The target is the RQC P-site tRNA stabilizing factor from Clostridia, possibly just one domain of it. The binder is a nanobody of 122 residues.

Target sequence: MRLDKFLKLSRLIKRRTVAKEACDKGMVSVNGKVAKAGDILKVGDIIEIDFGTRVIKAEVLDLKEHALKEDAEKMYRLI

Starting nanobody: QVQLQESGGGSVQAGGSLKLSCAASGRPISRYSVGWFRQAPGQDREFVATIFRGGGTRYADSVKGRFTISRDNAKNTGYLQMNSLKPEDTAVYYCAADDVELPLEMEDYDYWGQGTQVTVSS

This is the structural model for those sequences.
């Protein structure tokens, strides 16, 4: 699954265009390396999002597409 | 769906302080990122501050060091402490909420209060 699609489906970021822009600005890292919007995620990957006063760390748990909004929180675990 | 009600607005002289409240109902505020926005007459609504549901805060440069966003999940209420107020801070202040982890733009917020007037006189 592409990083930008995951960020949207997991509801870490609201819109895919905003997720892509965050990646383009260097705000998002995967496994300690600045990531591109099109990078392919694996279960167990560590995503970091730096948006100023805090870095969010999330472990990828599930890469299956979900139809329901409440399933989005099951896609990751905050560290 | 969450409903939001602002309070604590009013008139104050420059250099003064106000504390705004954003009372949530219908759902726990802990499920949401909370933002404050403001709109002066004849201006576009602008970002003031966000407290993210997962933790962390973000401020507009114009209020950084003077305003503090917070929340009390037990009281189901968000807050904006406004210190060292200036006439330029005069606006209607809106609280907003969204259950996405990082609402980064105004359009990312689905739920809005009705606004509270803040007037800062010189």
């Amino acid at each position: 699954m592409r990083l930008d699609k995951f960020l949207k489906l997991s509801r870490l970021i609201k819109r895919r265009t905003v997720a892509k822009e965050a990646c383009d600005k260097g705000m998002v890292s995967v496994n300690g390396k600045v990531a591109k919007a099109g990078d392919i995620l694996k279960v167990g990957d560590i995503i970091e999002i730096d948006f100023g006063t805090r870095v969010i760390k999330a472990e990828v748990l599930d890469l299956k597409e979900h139809a329901l909004k409440e399933d989005a929180e099951k896609m990751y675990r905050l560290i | 769906q969450v409903q939001l009600q602002e309070s604590g607005g009013g008139s104050v002289q420059a250099g003064g302080s106000l504390k705004l409240s954003c009372a949530a109902s219908g759902r726990p505020i802990s499920r949401y990122s909370v933002g404050w926005f403001r709109q002066a007459p004849g201006q576009d609504r602008e970002f003031v501050a966000t407290i993210f549901r997962g933790g962390g805060t973000r401020y507009a440069d114009s209020v950084k060091g003077r305003f503090t966003i917070s929340r009390d999940n037990a009281k189901n209420t968000g807050y904006l402490q406004m210190n060292s107020l200036k006439p330029e801070d005069t606006a209607v202040y809106y609280c907003a909420a969204d259950d996405v982890e990082l609402p980064l733009e105004m359009e990312d917020y689905d739920y809005w209060g009705q606004g509270t007037q803040v007037t800062v006189s010189s």

The site includes a largely basic target loop (R11 to R15), a nonpolar patch (I49, F51, I56) and helical residues such as V18, E21, K69 and E73. Every structure and binding outcome here comes from computer prediction, with none measured in the laboratory.

Numbering is sequential along each chain and follows no antibody scheme. Binder positions 52 to 57 lie in the CDR2 loop, and 98 to 110 in CDR3. Substitutions are always in the binder, and each variant is compared with the parent, the best design so far.

## Variant 1

Q: Binder L102 rests against target I49, F51 and I56 and hydrogen-bonds to the L12 backbone, while E107 grazes target R15. Is the binder improved by L102F/E107H?

A: It appears not; predicted binding worsens greatly. No reliable docking emerges. Phenylalanine may crowd the patch, but either substitution could be responsible.

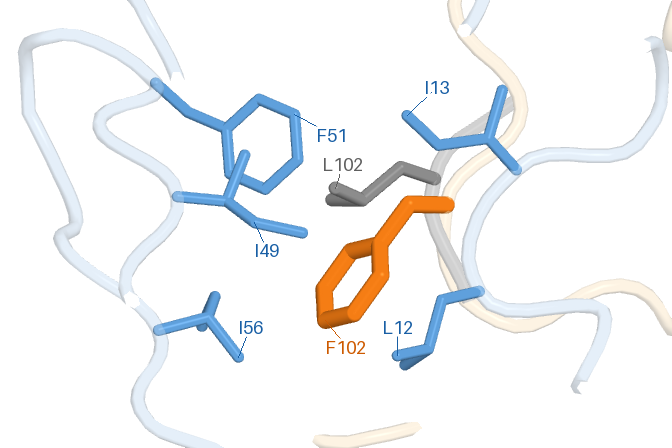
L102F beside target L12, I49, F51 and I56, with the old side chain gray, the new one orange and target residues blue. Only one of the repeated predictions is pictured each time, with dashes for its possible hydrogen bonds; the text goes by what most predictions agree on, which may be fewer bonds.

## Variant 2

Q: Binder D99 forms salt bridges with target R11 and K69. E101 bonds to the target's R11 backbone and touches L12. What change in predicted affinity results from D99Y/E101R?

A: Predicted affinity holds about steady, so the parent stays. Y99 lies against R11 and K69 without the charge pairing. R101 keeps the old contacts, pairs with target E73 and hydrogen-bonds to Y76. Gains and losses may cancel.

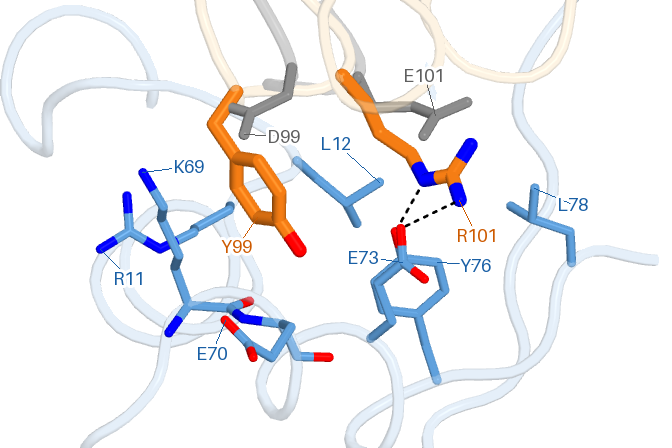
D99Y/E101R near target R11, K69, E73 and Y76.

## Variant 3

Q: Binder V100 nestles against target R11, I13 and K14, and E101 contacts R11 and L12. Does V100A/E101L compromise binding?

A: Yes, severely, in the prediction. The complex cannot be modelled with confidence. Alanine may leave a gap against the loop, though leucine's share is unknown.

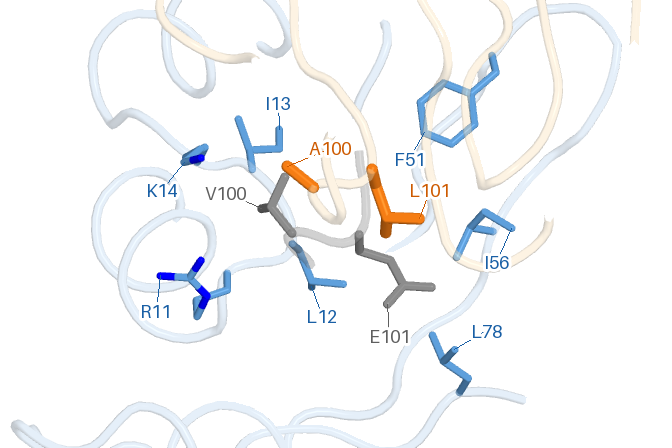
V100A/E101L near target R11, L12, I13 and K14.

## Variant 4

Q: Binder R53 pairs with target E73, and D99 with target R11 and K69. How is binding affected by R53S/D99L?

A: Very negatively, as predicted, with no dependable placement. Both charged partners disappear, plausibly removing too much electrostatic support at once.

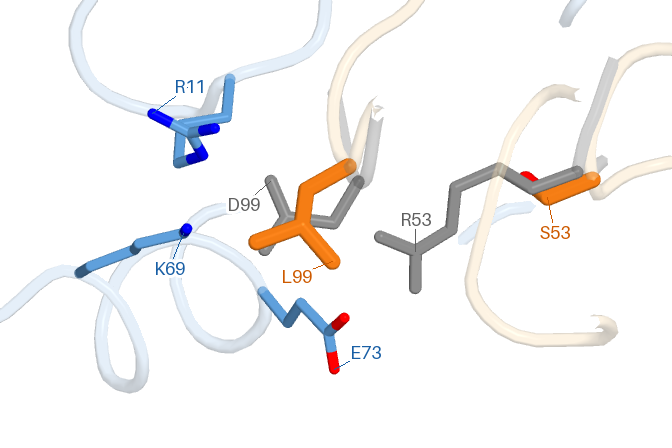
R53S/D99L laid onto the earlier design's pose, near target R11, K69 and E73.

## Variant 5

Q: Binder T57 makes a backbone hydrogen bond to target T53, and E101 contacts target R11 and L12. If I introduce T57D/E101S, does binding go down?

A: Yes, predicted binding drops sharply, and the arrangement is uncertain. Serine may be too short to cover L12, or aspartate may unsettle CDR2.

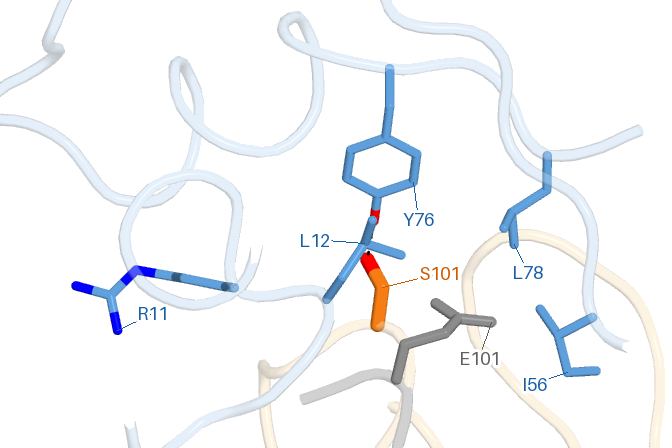
E101S near target R11, L12 and Y76.

## Variant 6

Q: Binder G54 only brushes target R54, and L104 touches target V18. In which direction does G54H/L104F push binding?

A: Upward, by prediction, and this becomes the parent. H54 reaches target L78, and F104 spreads across target I13, V18, M27 and F51. Binder E101 also gains a hydrogen bond to target Y76. Either larger side chain could help by burying more nonpolar surface.

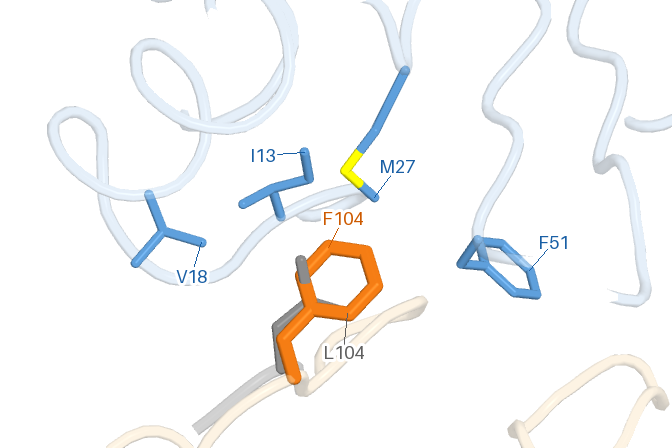
L104F among target I13, V18, M27 and F51.

## Variant 7

Q: Binder E101 now contacts target R11, L12 and Y76, while F104 covers target I13, V18, M27 and F51. Is the binder improved by E101M/F104L?

A: It appears so; predicted binding strengthens, and both substitutions carry forward. M101 loses the Y76 bond, keeps the other contacts and adds target I56. L104 retreats to V18, and binder H54 gains a backbone hydrogen bond to target R54. Flexible, nonpolar methionine plausibly suits these greasy neighbours, and the ring at 104 seems dispensable.

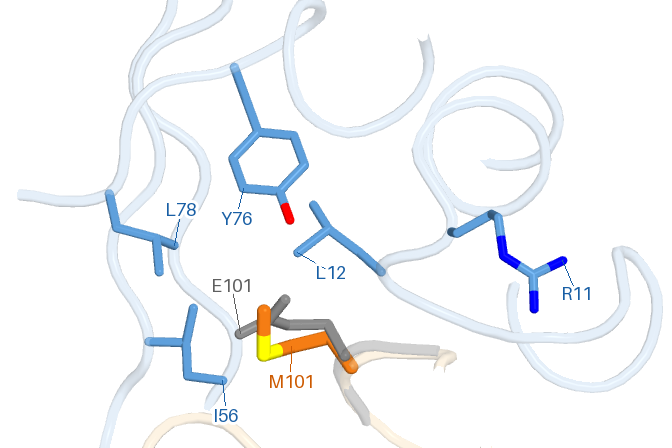
E101M near target R11, L12 and I56.

## Variant 8

Q: Binder D99 bridges target R11 and K69, and V100 fits against R11, I13 and K14. What change in predicted affinity results from D99E/V100A?

A: Predicted affinity falls steeply. E99 pairs only with K69, A100 touches only K14, and binder D98 loses its salt bridge to R11. The hold on the target loop seems to loosen even though charge is preserved.

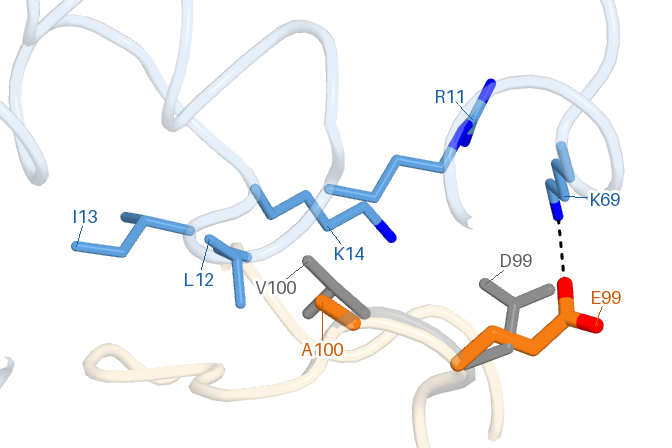
D99E/V100A near target R11, I13, K14 and K69.

## Variant 9

Q: Binder F52 leans on target F51. D108 contacts target K14, including a backbone hydrogen bond, and pairs with R15. Does F52L/D108N compromise binding?

A: Yes, the prediction is far worse and offers no trustworthy complex. Losing an aromatic contact, a negative charge or both could explain it.

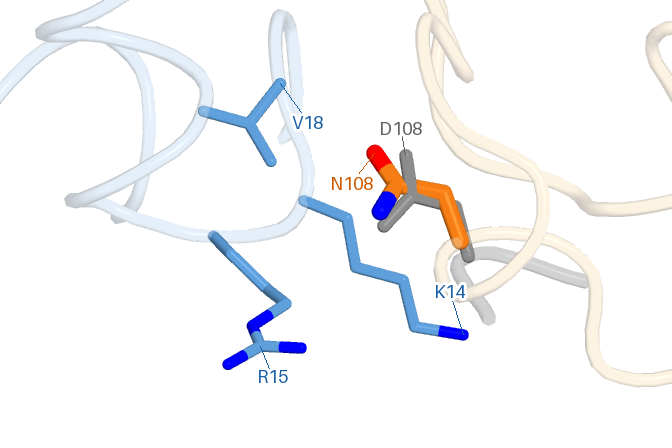
D108N near target K14, R15 and V18.

## Variant 10

Q: Binder D98 forms salt bridges with target R11 and K14, and D110 with K14. How is binding affected by D98N/D110N?

A: Negatively, by a wide predicted margin. Both asparagines make only glancing contact, and binder H54 loses its bond to target R54. Asparagine is about the size of aspartate but neutral, so charge probably matters at one or both positions.

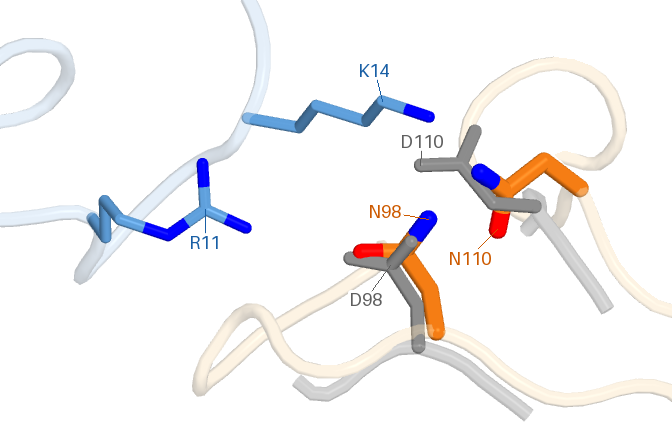
D98N/D110N near target R11 and K14.

## Variant 11

Q: Binder L102 bonds to the target's L12 backbone and sits among I13, I49, F51 and I56. L104 touches target V18. If I introduce L102K/L104F, does binding go down?

A: Yes, it is predicted to drop greatly, with no convincing docking. F104 was accommodated earlier, so suspicion falls on lysine, whose charge would be costly to bury in a nonpolar patch.

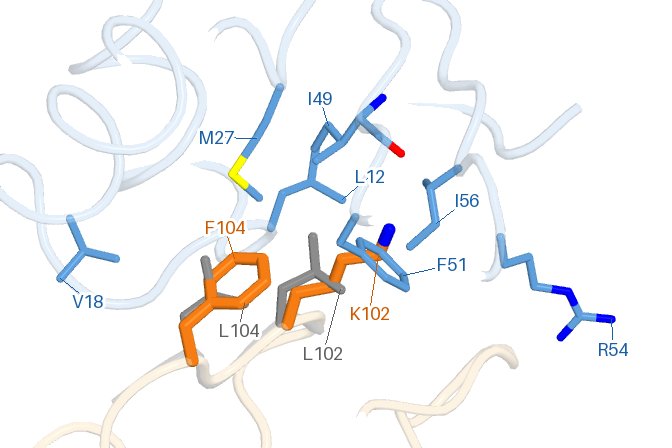
L102K/L104F laid onto the earlier design's pose, near target V18, I49, F51 and I56.

## Variant 12

Q: Binder F52 contacts target F51, and binder R53 pairs with target E73. In which direction does F52W/R53K push binding?

A: Downward, in the prediction. W52 still meets F51, but K53 scarcely reaches E73, and binder D98 loses its bridge to target R11. Arginine's longer reach may matter, though tryptophan could also shift the fit.

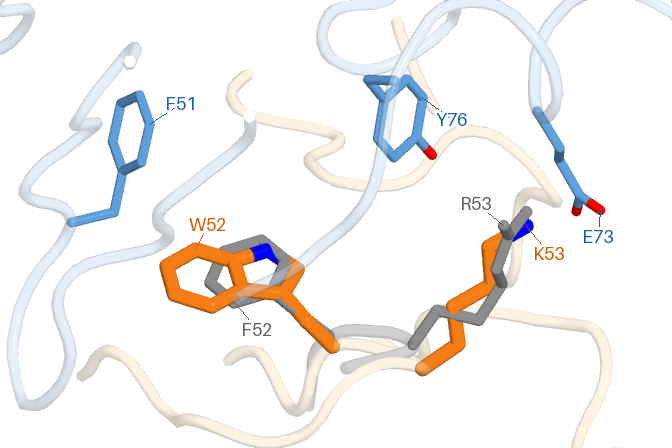
F52W/R53K near target F51, E73 and Y76.

## Variant 13

Q: Binder G56 hardly contacts target R54, while E107 now lies against target R15 in a salt bridge. Is the binder improved by G56Y/E107R?

A: It appears so; predicted binding improves, making this the parent. Y56 lies against target R54 and I56. R107 stays beside R15 despite their like charges, makes a backbone hydrogen bond to it and pairs with target E21. These gains apparently outweigh losing the bonds from binder H54, T57 and D98 to target R54, T53 and R11, respectively.

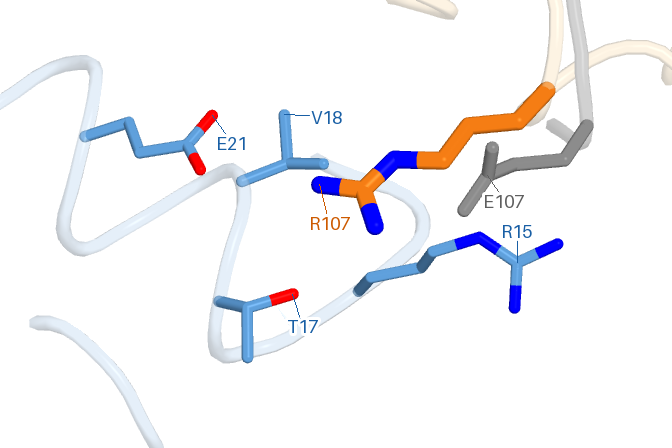
E107R near target R15, V18 and E21.

## Variant 14

Q: Binder V100 touches target R11, I13 and K14, and R107 engages target R15 and E21. What change in predicted affinity results from V100A/R107E?

A: Predicted affinity falls heavily. A100 retains only K14, and E107 merely skims R15. Binder Y56 and L104 lose target I56 and I13, respectively, although D98 regains R11. Earlier parents tolerated E107, which points toward alanine without isolating it.

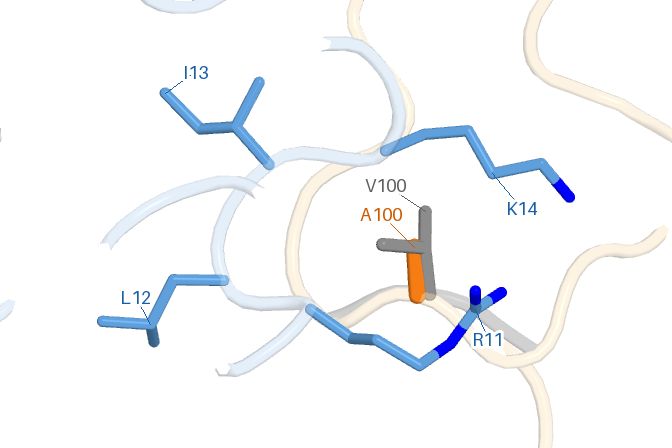
V100A near target R11, I13 and K14.

## Variant 15

Q: Binder D108 touches target K14 and pairs with R15, while D110 pairs with K14. Does D108E/D110L compromise binding?

A: Yes, predicted binding weakens. E108 hydrogen-bonds to the K14 and R15 backbone and reaches target V18, but loses the salt bridge. L110 is almost out of contact. The new contacts seem a poor exchange for charge pairing.

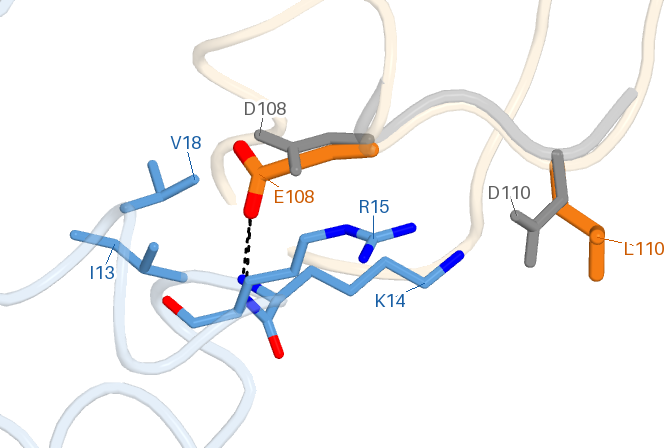
D108E/D110L near target K14, R15 and V18.

## Variant 16

Q: Binder Y56 rests on target R54 and I56, and L104 on target I13 and V18. How is binding affected by Y56F/L104Y?

A: It isn't, really, in the prediction, and the parent stays. F56 contacts target R54 and V55, while Y104 and binder R58 meet target F51. Binder E105 loses target V18, and R107 loses E21. The rearranged contacts appear roughly equivalent.

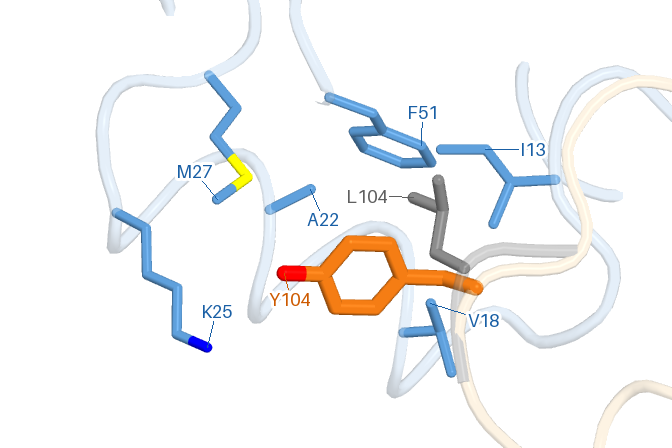
L104Y near target I13, V18 and F51.

## Variant 17

Q: Binder L102 meets target L12, I49, F51 and I56, and D108 contacts K14 and pairs with R15. If I introduce L102I/D108E, does binding go down?

A: Yes, predicted binding drops. I102 keeps the backbone bond and most of the patch but misses I49. E108 again trades its salt bridge for backbone hydrogen bonds. Either altered shape may fit less well.

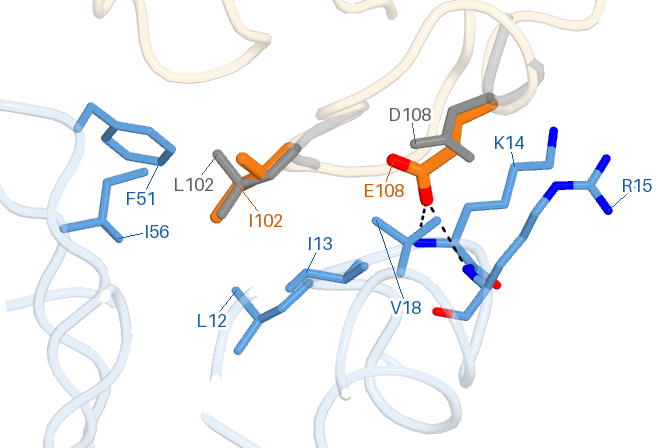
L102I/D108E near target L12, K14, R15, F51 and I56.

## Variant 18

Q: Binder L102 occupies the target's nonpolar patch, while D108 touches target K14 and pairs with R15. In which direction does L102F/D108T push binding?

A: Far downward, by prediction. F102 keeps leucine's partners, so its contacts reveal no fault. T108 holds K14 but loses R15, and binder R107 loses its bonds to target R15 and E21. The missing charge is a plausible cause, though both F102 variants fare badly.

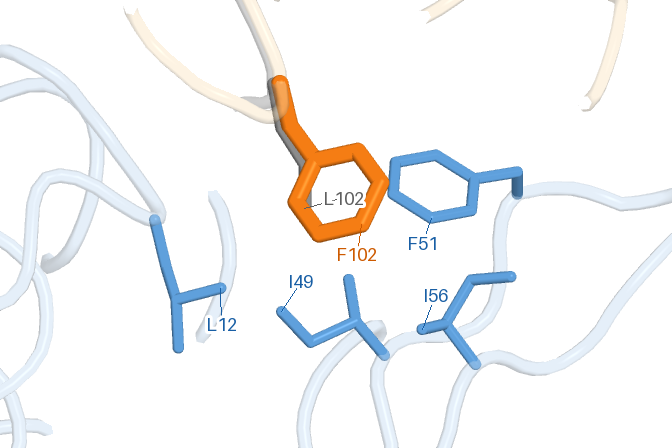
L102F near target L12, I49, F51 and I56.

## Variant 19

Q: Binder V100 contacts target R11, I13 and K14, and L104 contacts I13 and V18. Is the binder improved by V100A/L104V?

A: It appears not; predicted binding worsens greatly. A100 again keeps only K14, while V104 touches target V18 and F51. Binder Y56, E105 and R107 lose target I56, V18 and E21, respectively. Every variant with A100 declines sharply, suggesting that valine's bulk matters, although it is never changed alone.

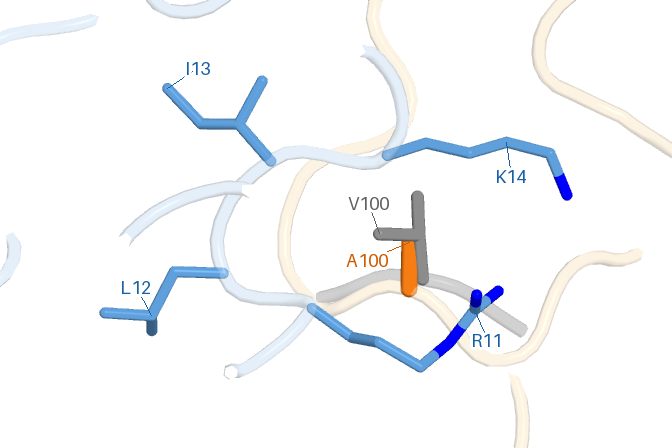
V100A near target R11, I13 and K14.

## The resulting design

The overall best is variant 13, carrying G54H/G56Y/E101M/E107R. Its predicted binding is far better than the starting nanobody's, and its interface is modelled with confidence.

Final sequence: QVQLQESGGGSVQAGGSLKLSCAASGRPISRYSVGWFRQAPGQDREFVATIFRHGYTRYADSVKGRFTISRDNAKNTGYLQMNSLKPEDTAVYYCAADDVMLPLEMRDYDYWGQGTQVTVSS

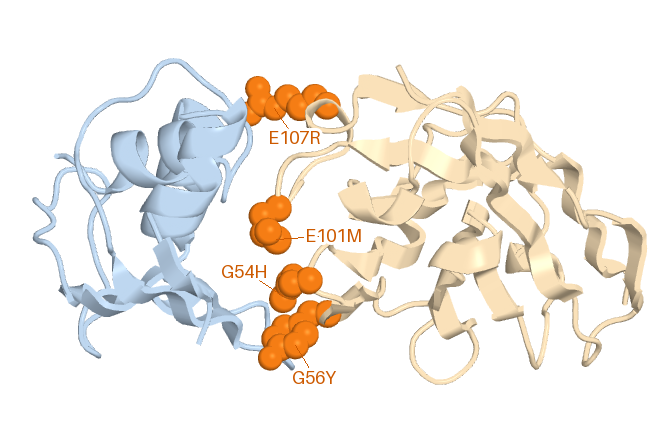
The whole final complex, with the target pale blue, the binder pale orange and side chains that differ from the start as orange spheres.

## What this target wants

Because substitutions come in pairs, individual preferences remain inferences. The predictions favor a CDR3 that bonds to the backbone of target R11 and L12 through binder positions 101 and 102. They favor valine at 100 against the loop, methionine at 101 beside L12, and leucine at 102 in the I49, F51 and I56 patch. Position 104 seems more permissive, accommodating leucine or an aromatic ring.

Around that core, the predictions favor aspartates at binder 98, 99, 108 and 110, facing target R11, K14, R15 and K69, although tyrosine at 99 is tolerated alongside R101. Arginines at binder 53 and 107 suit target E73 and E21. In CDR2, the favored design keeps F52 against target F51 and replaces the glycines at 54 and 56 with rings that reach target R54, I56 and L78.

The predictions argue against shrinking binder V100, putting charge or a different shape at 102, replacing R53, and neutralizing or lengthening the aspartates that grip target K14 and R15.